User: The target is an antibiotic biosynthesis monooxygenase from Roseobacteraceae.

Target sequence: MAVLVIAELKTAYERRDTLLEFVQTLAAHSRAEPGCLSYRPMLDVDQAGTIVIVEKWQSAAALEAHGQTAHMADFKAELGGVEVSIETFDIANPS

Starting antibody Fv, numbered sequentially along each chain: VH: QVQLQESGPGLVKPSETLSLTCSISGVSISSLLWSWIRQSPGKGLEWIGYITRSRRTFYNPSLKSRLTISVDTSKNQFSLKITSVTAADTAVYYCASPSPEIGDGFEYWGQGTPVTVSS VL: EIVLTQSPATLSVSPGGRASLSCRASQSIYIDLSWYQQKPGQAPRLVIYGTSKRATDISPRFSGSRSGTDFNLTISRMQSGDFAVYFCQQFLVAPLTFGQGTKLEIK

Predicted complex (target, then binder):
């Protein structure tokens, strides 16, 4: 079963562009990981300080391995003051 | 072998500043994130704050702006200052860190140093 | 802030028995939960990280699992050294938070 992840990162609008740079760096590393099918950071058009990351992973094991990477640990450590919301969904493999 | 050791005064008067140092051996201070955690009989374990590998600091909002965490790279030490202490700051204070292998849990801990805030 | 609620507060288990400790998160933290063991007069010791991964030198008798925001630590074939206080902790985002602890005592 593939896994869809929707992560919301909410911050003050003044800090959004700095956070986006960190997210883009994370996305580049994440796309190189085994089992990463897509890793798409997006800006919320209605919530100016919100970044949404839509992720697709080949399996739950691939997502778990992603969570154990050094680049994820470094990224998470820098999220103080950011409101984080994560939802995961088991999906059929994309065609 | 990585070792962490807290040091500082065991007794601090109310309204004064609590100052603690964590001495680190077996690993470079530059390579890891370093955290302060305290424990009291009434409140259990409480995260105080940490300094990241990029040397940015993050603090528990419940302690407001009373905190300073800093690093002395030449001594391989990091420190905690809490200003304007009250009896509520009485606790055992630990320094802690993830390891290079386990980044999402505190694998390294000091032995703890008790601090009492009292007249 | 993410609140972790542990249950029960105290659990009595006979030596050789099986313990199951619960930790509920106030919101999704995915798998970013760790478990610590603490004996009197000692610092906490990491036993489980990432929900189910055993830390360095931790016996396979320790296992962790998750259902949504409900997390469990299971200890099988309880030995004398396993009777301690156990804390869960989320490592998703600062402020990092701990559960209030479950005391695991000999029956």
């Amino acid at each position: 079963m593939a896994v869809l992840v929707i992560a919301e990162l909410k911050t003050a609008y003044e800090r959004r562009d700095t956070l986006l740079e960190f997210v883009q760096t994370l996305a580049a590393h994440s796309r190189a990981e085994p089992g990463c099918l897509s890793y798409r950071p997006m800006l919320d058009v209605d919530q100016a300080g919100t970044i949404v990351i839509v992720e697709k992973w080949q399996s739950a094991a691939a997502l778990e391995a992603h969570g154990q990477t050094a680049h994820m640990a470094d990224f998470k450590a820098e999220l103080g003051g950011v409101e984080v919301s994560i939802e995961t969904f088991d999906i059929a493999n994309p065609s | 072998q990585v070792q962490l050791q807290e040091s500082g005064p065991g007794l601090v008067k109310p309204s004064e500043t609590l100052s603690l140092t964590c001495s680190i051996s077996g690993v470079s201070i530059s390579s890891l994130l370093w955290s302060w955690i305290r424990q009291s009989p009434g409140k259990g374990l409480e995260w105080i704050g940490y300094i990241t590998r990029s040397r940015r600091t993050f603090y528990n909002p419940s302690l407001k702006s009373r905190l300073t965490i800093s690093v002395d790279t030449s001594k391989n030490q990091f420190s905690l200052k809490i200003t304007s202490v009250t009896a509520a700051d009485t606790a055992v204070y630990y320094c802690a860190s993830p390891s290079p292998e386990i980044g999402d849990g505190f694998e390294y801990w000091g032995q703890g140093t008790p601090v009492t805030v009292s007249s | 802030e993410i609140v972790l609620t542990q249950s029960p507060a105290t659990l009595s288990v006979s030596p050789g028995g099986r313990a199951s400790l619960s930790c509920r998160a106030s919101q999704s933290i995915y798998i970013d939960l760790s478990w610590y063991q603490q004996k009197p007069g000692q610092a906490p010791r990491l036993v489980i990280y990432g929900t189910s991964k055993r830390a360095t030198d931790i016996s396979p008798r320790f296992s962790g699992s998750r259902s949504g925001t409900d997390f469990n630590l299971t200890i099988s074939r309880m030995q004398s050294g396993d009777f301690a206080v156990y804390f869960c902790q989320q490592f998703l985002v600062a402020p990092l938070t701990f559960g209030q602890g479950t005391k695991l005592e000999i029956k």

Model: All structures and binding changes here are computed rather than measured, reflecting how a prediction model rates each variant's interface.

User: What does light D32H do in the first step?

Model: It is predicted to improve binding and becomes the current lead. Light Asp32 forms a salt bridge with target Lys76; histidine hydrogen-bonds to that lysine instead and packs against it and Gly67. Heavy Asp104 takes over the salt bridge and the backbone of light Phe91 gains a hydrogen bond to the lysine, so the ring seems to add packing without sacrificing charge pairing.

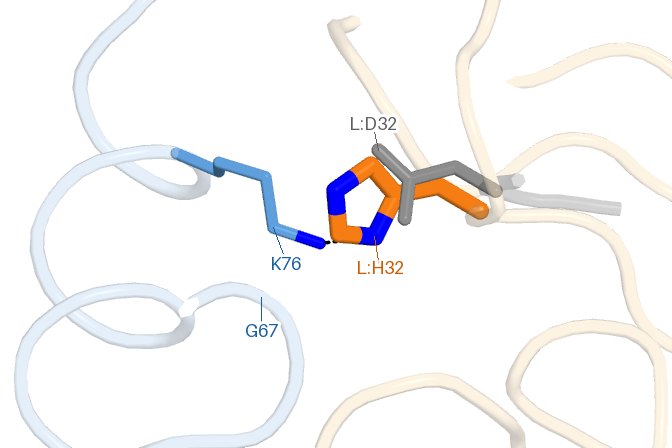
Light D32H beside target Gly67 and Lys76, with the old side chain gray, the new one orange and target residues blue. Throughout, dashed lines are the polar contacts of just the one model drawn; the description keeps to bonds found in a majority of the models.

User: What about light L92F?

Model: It ranks far lower than the current lead. Phenylalanine meets target Val84 and Ile86 just as leucine does, but light Gln27, Ser28 and Tyr30 lose their hydrogen bonds to the target backbone. The larger ring may displace their loop.

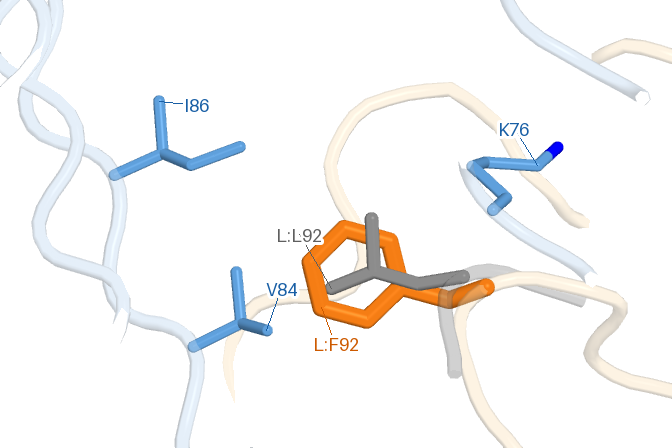
Light L92F near target Lys76, Val84 and Ile86.

User: And heavy S54K with light S28Y and Y30F?

Model: The trio outperforms in silico and is carried forward. Heavy Lys54 trades serine's hydrogen bond to target Glu78 for packing against Phe22 and Glu78. Light Tyr28 gives up a hydrogen bond to the target's Ile86 backbone, but covers Ile86 and Thr88 and hydrogen-bonds to the latter. Light Phe30 stays on target Leu63 while losing the bond to Glu64's backbone. Broader packing may explain the gain, though no change can be credited individually.

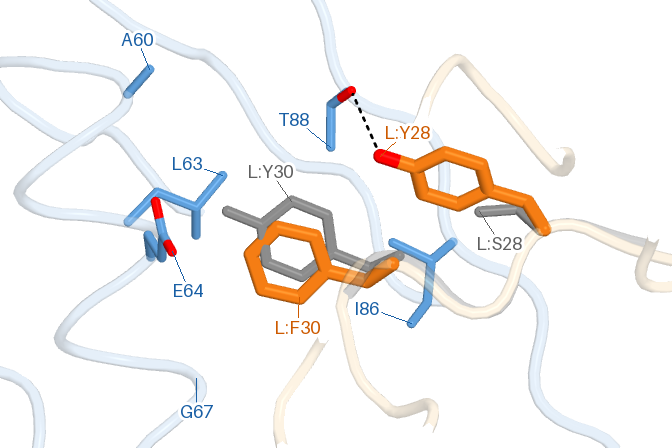
Light Y30F and S28Y near target Leu63, Glu64, Ile86 and Thr88.

User: How do heavy K54P and R56L fare with light K53R?

Model: They are predicted to impair binding severely. In the current lead, heavy Lys54 and Arg56 lie against target Phe22, Arg56 pairs with Glu78, and light Lys53 touches Gln68. The variant has no reliable pose, but removing positive charge around Glu78 is a plausible cost.

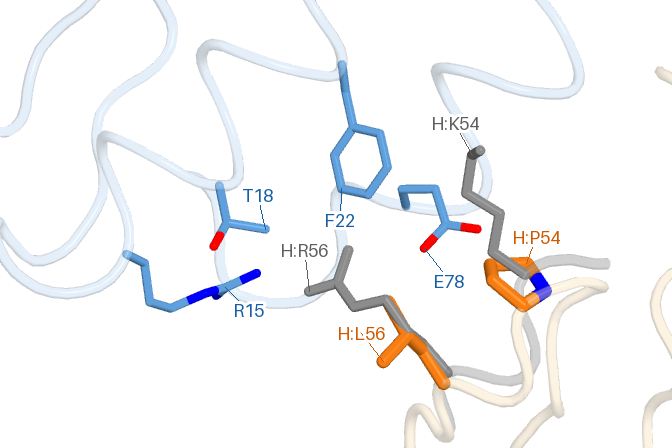
Heavy R56L and K54P, laid onto the earlier pose, near target Phe22 and Glu78.

User: Next are heavy F58E, G103K and D104Y.

Model: This set ranks far lower, and the model cannot place it with confidence. It removes the ring of heavy Phe58 from target Glu78 and Gly80, enlarges heavy Gly103 beside target Ala73, and eliminates the acid that pairs with target Lys76. Any of these could matter.

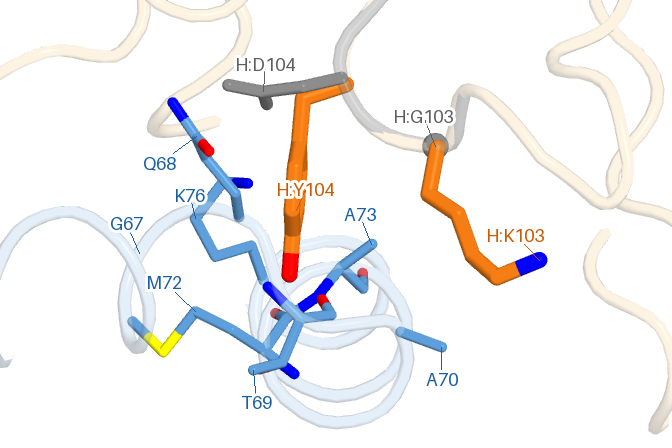
Heavy D104Y and G103K, laid onto the earlier pose, near target Ala73 and Lys76.

User: What happens with light H32E?

Model: It underperforms in silico. Glutamate forms a salt bridge with target Lys76 but loses histidine's contact with Gly67. Light Ile31 also leaves target Gly67 and Gln68, and light Phe91 loses its hydrogen bond. Since both acids trail histidine, shape probably matters more than charge here.

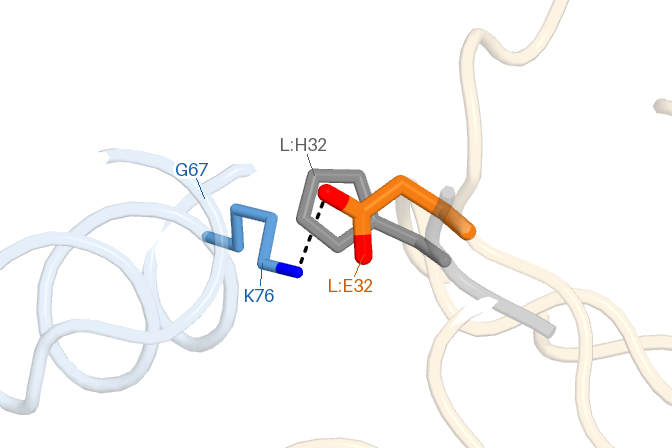
Light H32E beside target Gly67 and Lys76.

User: And heavy L33V, Y50K and R56Y?

Model: Together they are predicted to be strongly deleterious. Heavy Val33, like leucine, only grazes target Ala77. Heavy Lys50 hydrogen-bonds to the target backbone at Ala77 and Leu79 but lacks tyrosine's packing. Heavy Tyr56 rests on target Thr18, abandoning Phe22 and the Glu78 salt bridge. These losses seem to outweigh relieving the repulsion between heavy Arg56 and target Arg15.

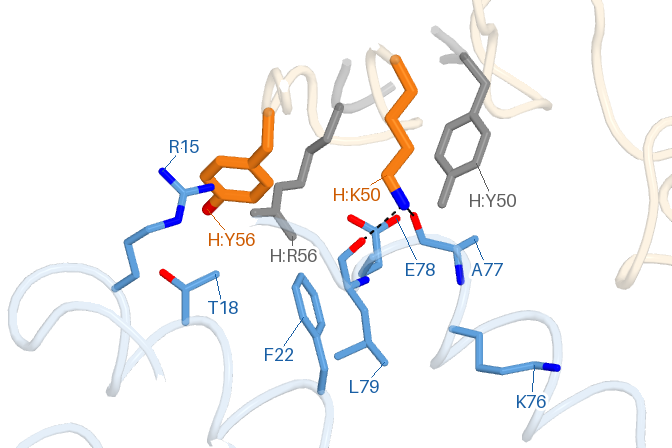
Heavy R56Y and Y50K near target Thr18, Phe22, Ala77 and Glu78.

User: How about heavy L33F with light S52D?

Model: The pair ranks lower. Heavy Phe33 packs against target Ala77, which leucine hardly reaches, while light Asp52 puts a negative charge near target Glu64, where serine is neutral. Repulsion may contribute, but the effects are not separated.

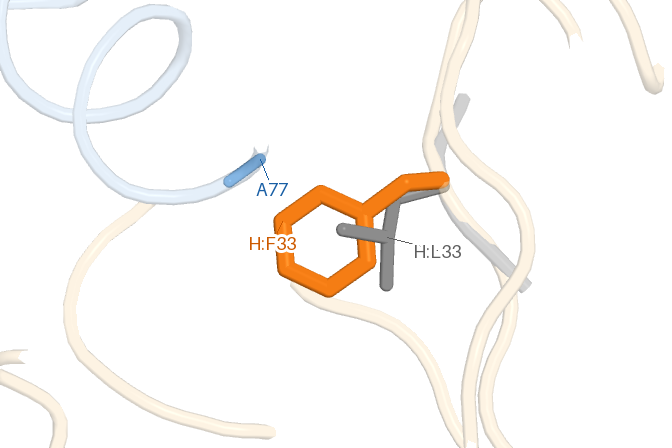
Heavy L33F beside target Ala77.

User: What comes of heavy Y50I with light Y28N?

Model: They are predicted to be very harmful. Heavy Ile50 loses tyrosine's packing and backbone hydrogen bond at target Ala77, and light Asn28 holds no lasting contact where tyrosine covers target Ile86 and Thr88. The pose shifts and heavy Thr52 leaves target Glu78, suggesting that one or both rings anchor the antibody.

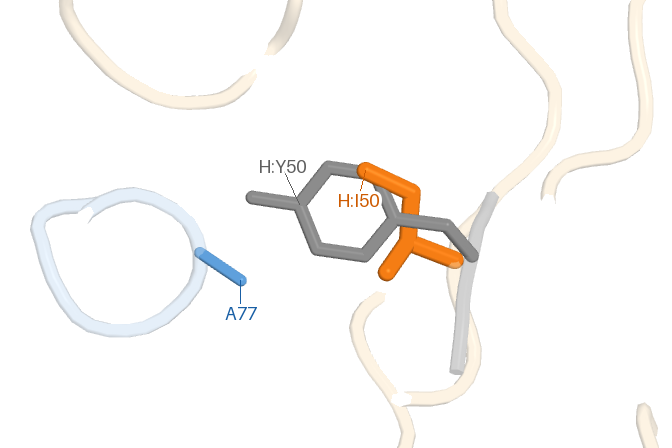
Heavy Y50I beside target Ala77, with the old binder laid onto the new pose.

User: And heavy R53G with light F30D?

Model: This variant falls far lower in the ranking and has no dependable pose. It gives up heavy Arg53's salt bridge to target Asp74 and replaces the ring on target Leu63 with an acid, probably a poor match for a nonpolar patch beside Glu64.

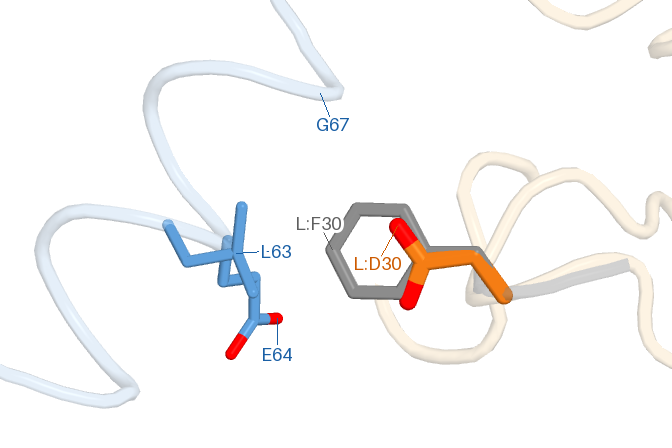
Light F30D, laid onto the earlier pose, near target Leu63, Glu64 and Gly67.

User: What about heavy T52L and G103Y with light Y28L?

Model: They underperform in silico. Heavy Leu52 keeps threonine's packing but cannot hydrogen-bond to target Glu78, and heavy Lys54 loses its contacts. Light Leu28 touches target Ile86 and Glu87, letting go of Thr88. New packing by heavy Tyr103 on target Thr69, Ala70 and Ala73 apparently does not compensate.

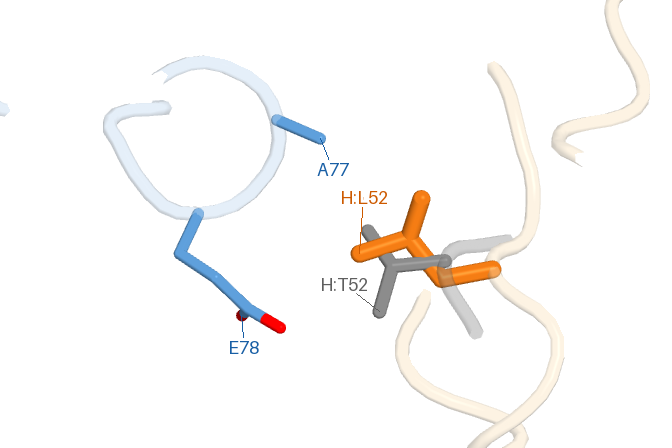
Heavy T52L beside target Ala77 and Glu78.

User: What does light L92E do?

Model: Binding is predicted to be greatly impaired. Leucine packs against target Val84, whereas glutamate merely brushes it, and light Gln27 and Val93 lose their hold there too. A charge seems ill suited to this nonpolar strand surface.

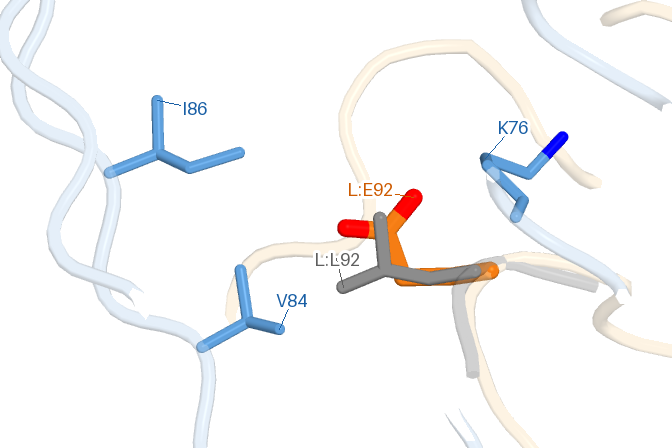
Light L92E near target Lys76, Val84 and Ile86.

User: And heavy R53M with light K53Q?

Model: The pair is predicted to be neutral, so the current lead stays. Heavy Met53 loses the salt bridge to target Asp74. Light Gln53 makes less contact with target Gln68 than lysine does, though the backbone of light Gly50 gains a hydrogen bond to it. The salt bridge therefore looks dispensable, at least in this combination.

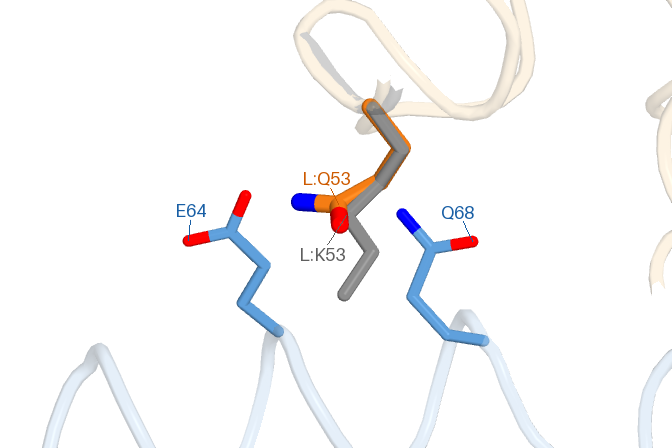
Light K53Q near target Glu64 and Gln68.

User: How do heavy T52S and I102P compare?

Model: They are predicted to be beneficial, giving a new current lead. Heavy Ser52 sheds threonine's packing but keeps the hydrogen bond to target Glu78. Heavy Pro102 rests on target Thr69, whereas isoleucine has no stable contact. Heavy Arg56 also gains a hydrogen bond to the target's Glu78 backbone, and light Phe91 reaches Ala77. Serine may make room, or proline may stiffen its loop.

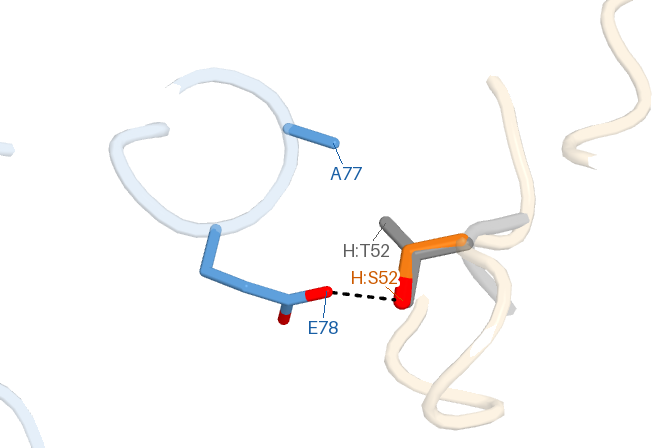
Heavy T52S beside target Ala77 and Glu78.

User: Next come heavy R56K and F58Y with light L92Q.

Model: The combination ranks lower. Heavy Lys56 stays on target Phe22 but loses arginine's bonds to Glu78, while heavy Tyr58 keeps the ring packing and adds hydrogen bonds to that glutamate. Light Gln92 loosens contact with target Val84, and light Gln27 loses its hydrogen bond, as with the other replacements for light Leu92.

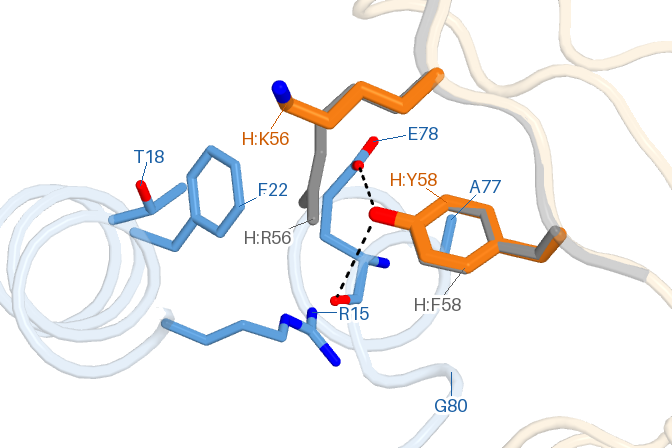
Heavy F58Y and R56K near target Phe22, Glu78 and Gly80.

User: And heavy L33Y?

Model: It is predicted to be harmful. Tyrosine packs against target Ala77 more closely than leucine, but light Phe91 loses its contact there. The ring may crowd the site, which would also fit the result with phenylalanine.

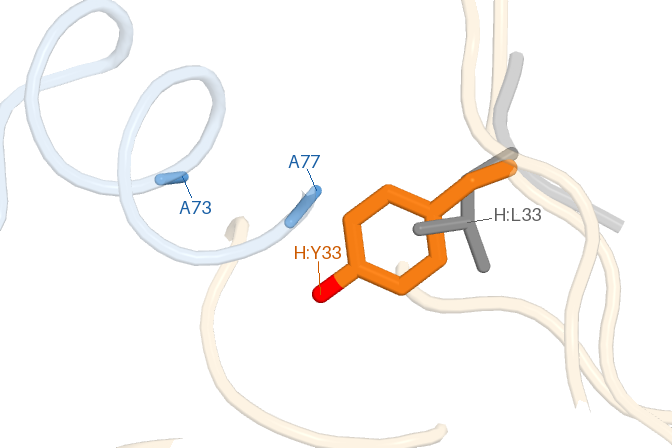
Heavy L33Y near target Ala73 and Ala77.

User: Which design is best overall?

Model: The one carrying light D32H, S28Y and Y30F with heavy S54K, T52S and I102P. It ranks far higher than the start, and its predicted interface is confident.

Final sequence: VH: QVQLQESGPGLVKPSETLSLTCSISGVSISSLLWSWIRQSPGKGLEWIGYISRKRRTFYNPSLKSRLTISVDTSKNQFSLKITSVTAADTAVYYCASPSPEPGDGFEYWGQGTPVTVSS VL: EIVLTQSPATLSVSPGGRASLSCRASQYIFIHLSWYQQKPGQAPRLVIYGTSKRATDISPRFSGSRSGTDFNLTISRMQSGDFAVYFCQQFLVAPLTFGQGTKLEIK

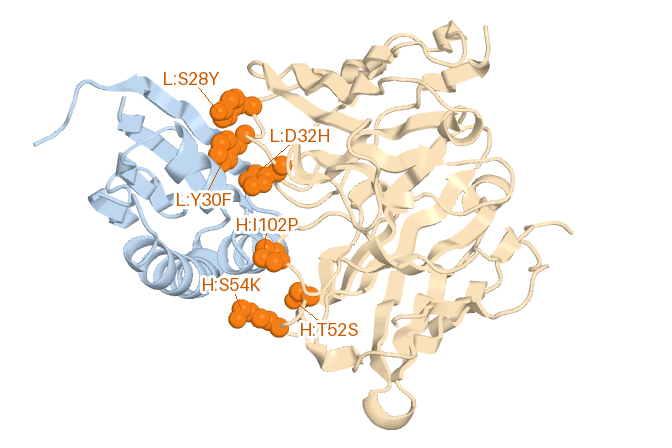
The final complex, with the target pale blue, the binder pale orange and side chains that differ from the start as orange spheres.

User: What does this target want from a binder?

Model: The predictions favor a close grip on the target's Lys76, Ala77 and Glu78. Lys76 suits light His32, with heavy Asp104 supplying the negative charge. Ala77 suits heavy Tyr50, and Glu78 suits a small hydroxyl at heavy 52, arginine at heavy 56 and a ring at heavy 58. Heavy Lys54 and Pro102 extend the packing to target Phe22 and Thr69.

On the light chain, the predictions favor rings at 28 and 30 against target Ile86, Thr88 and Leu63, and leucine at 92 against Val84. They disfavor acids at light 32, an acid or a bulky ring at light 92, and added bulk at heavy 33. Acids near target Glu64 also look unfavorable, though that, like much of this picture, rests on changes made in combination.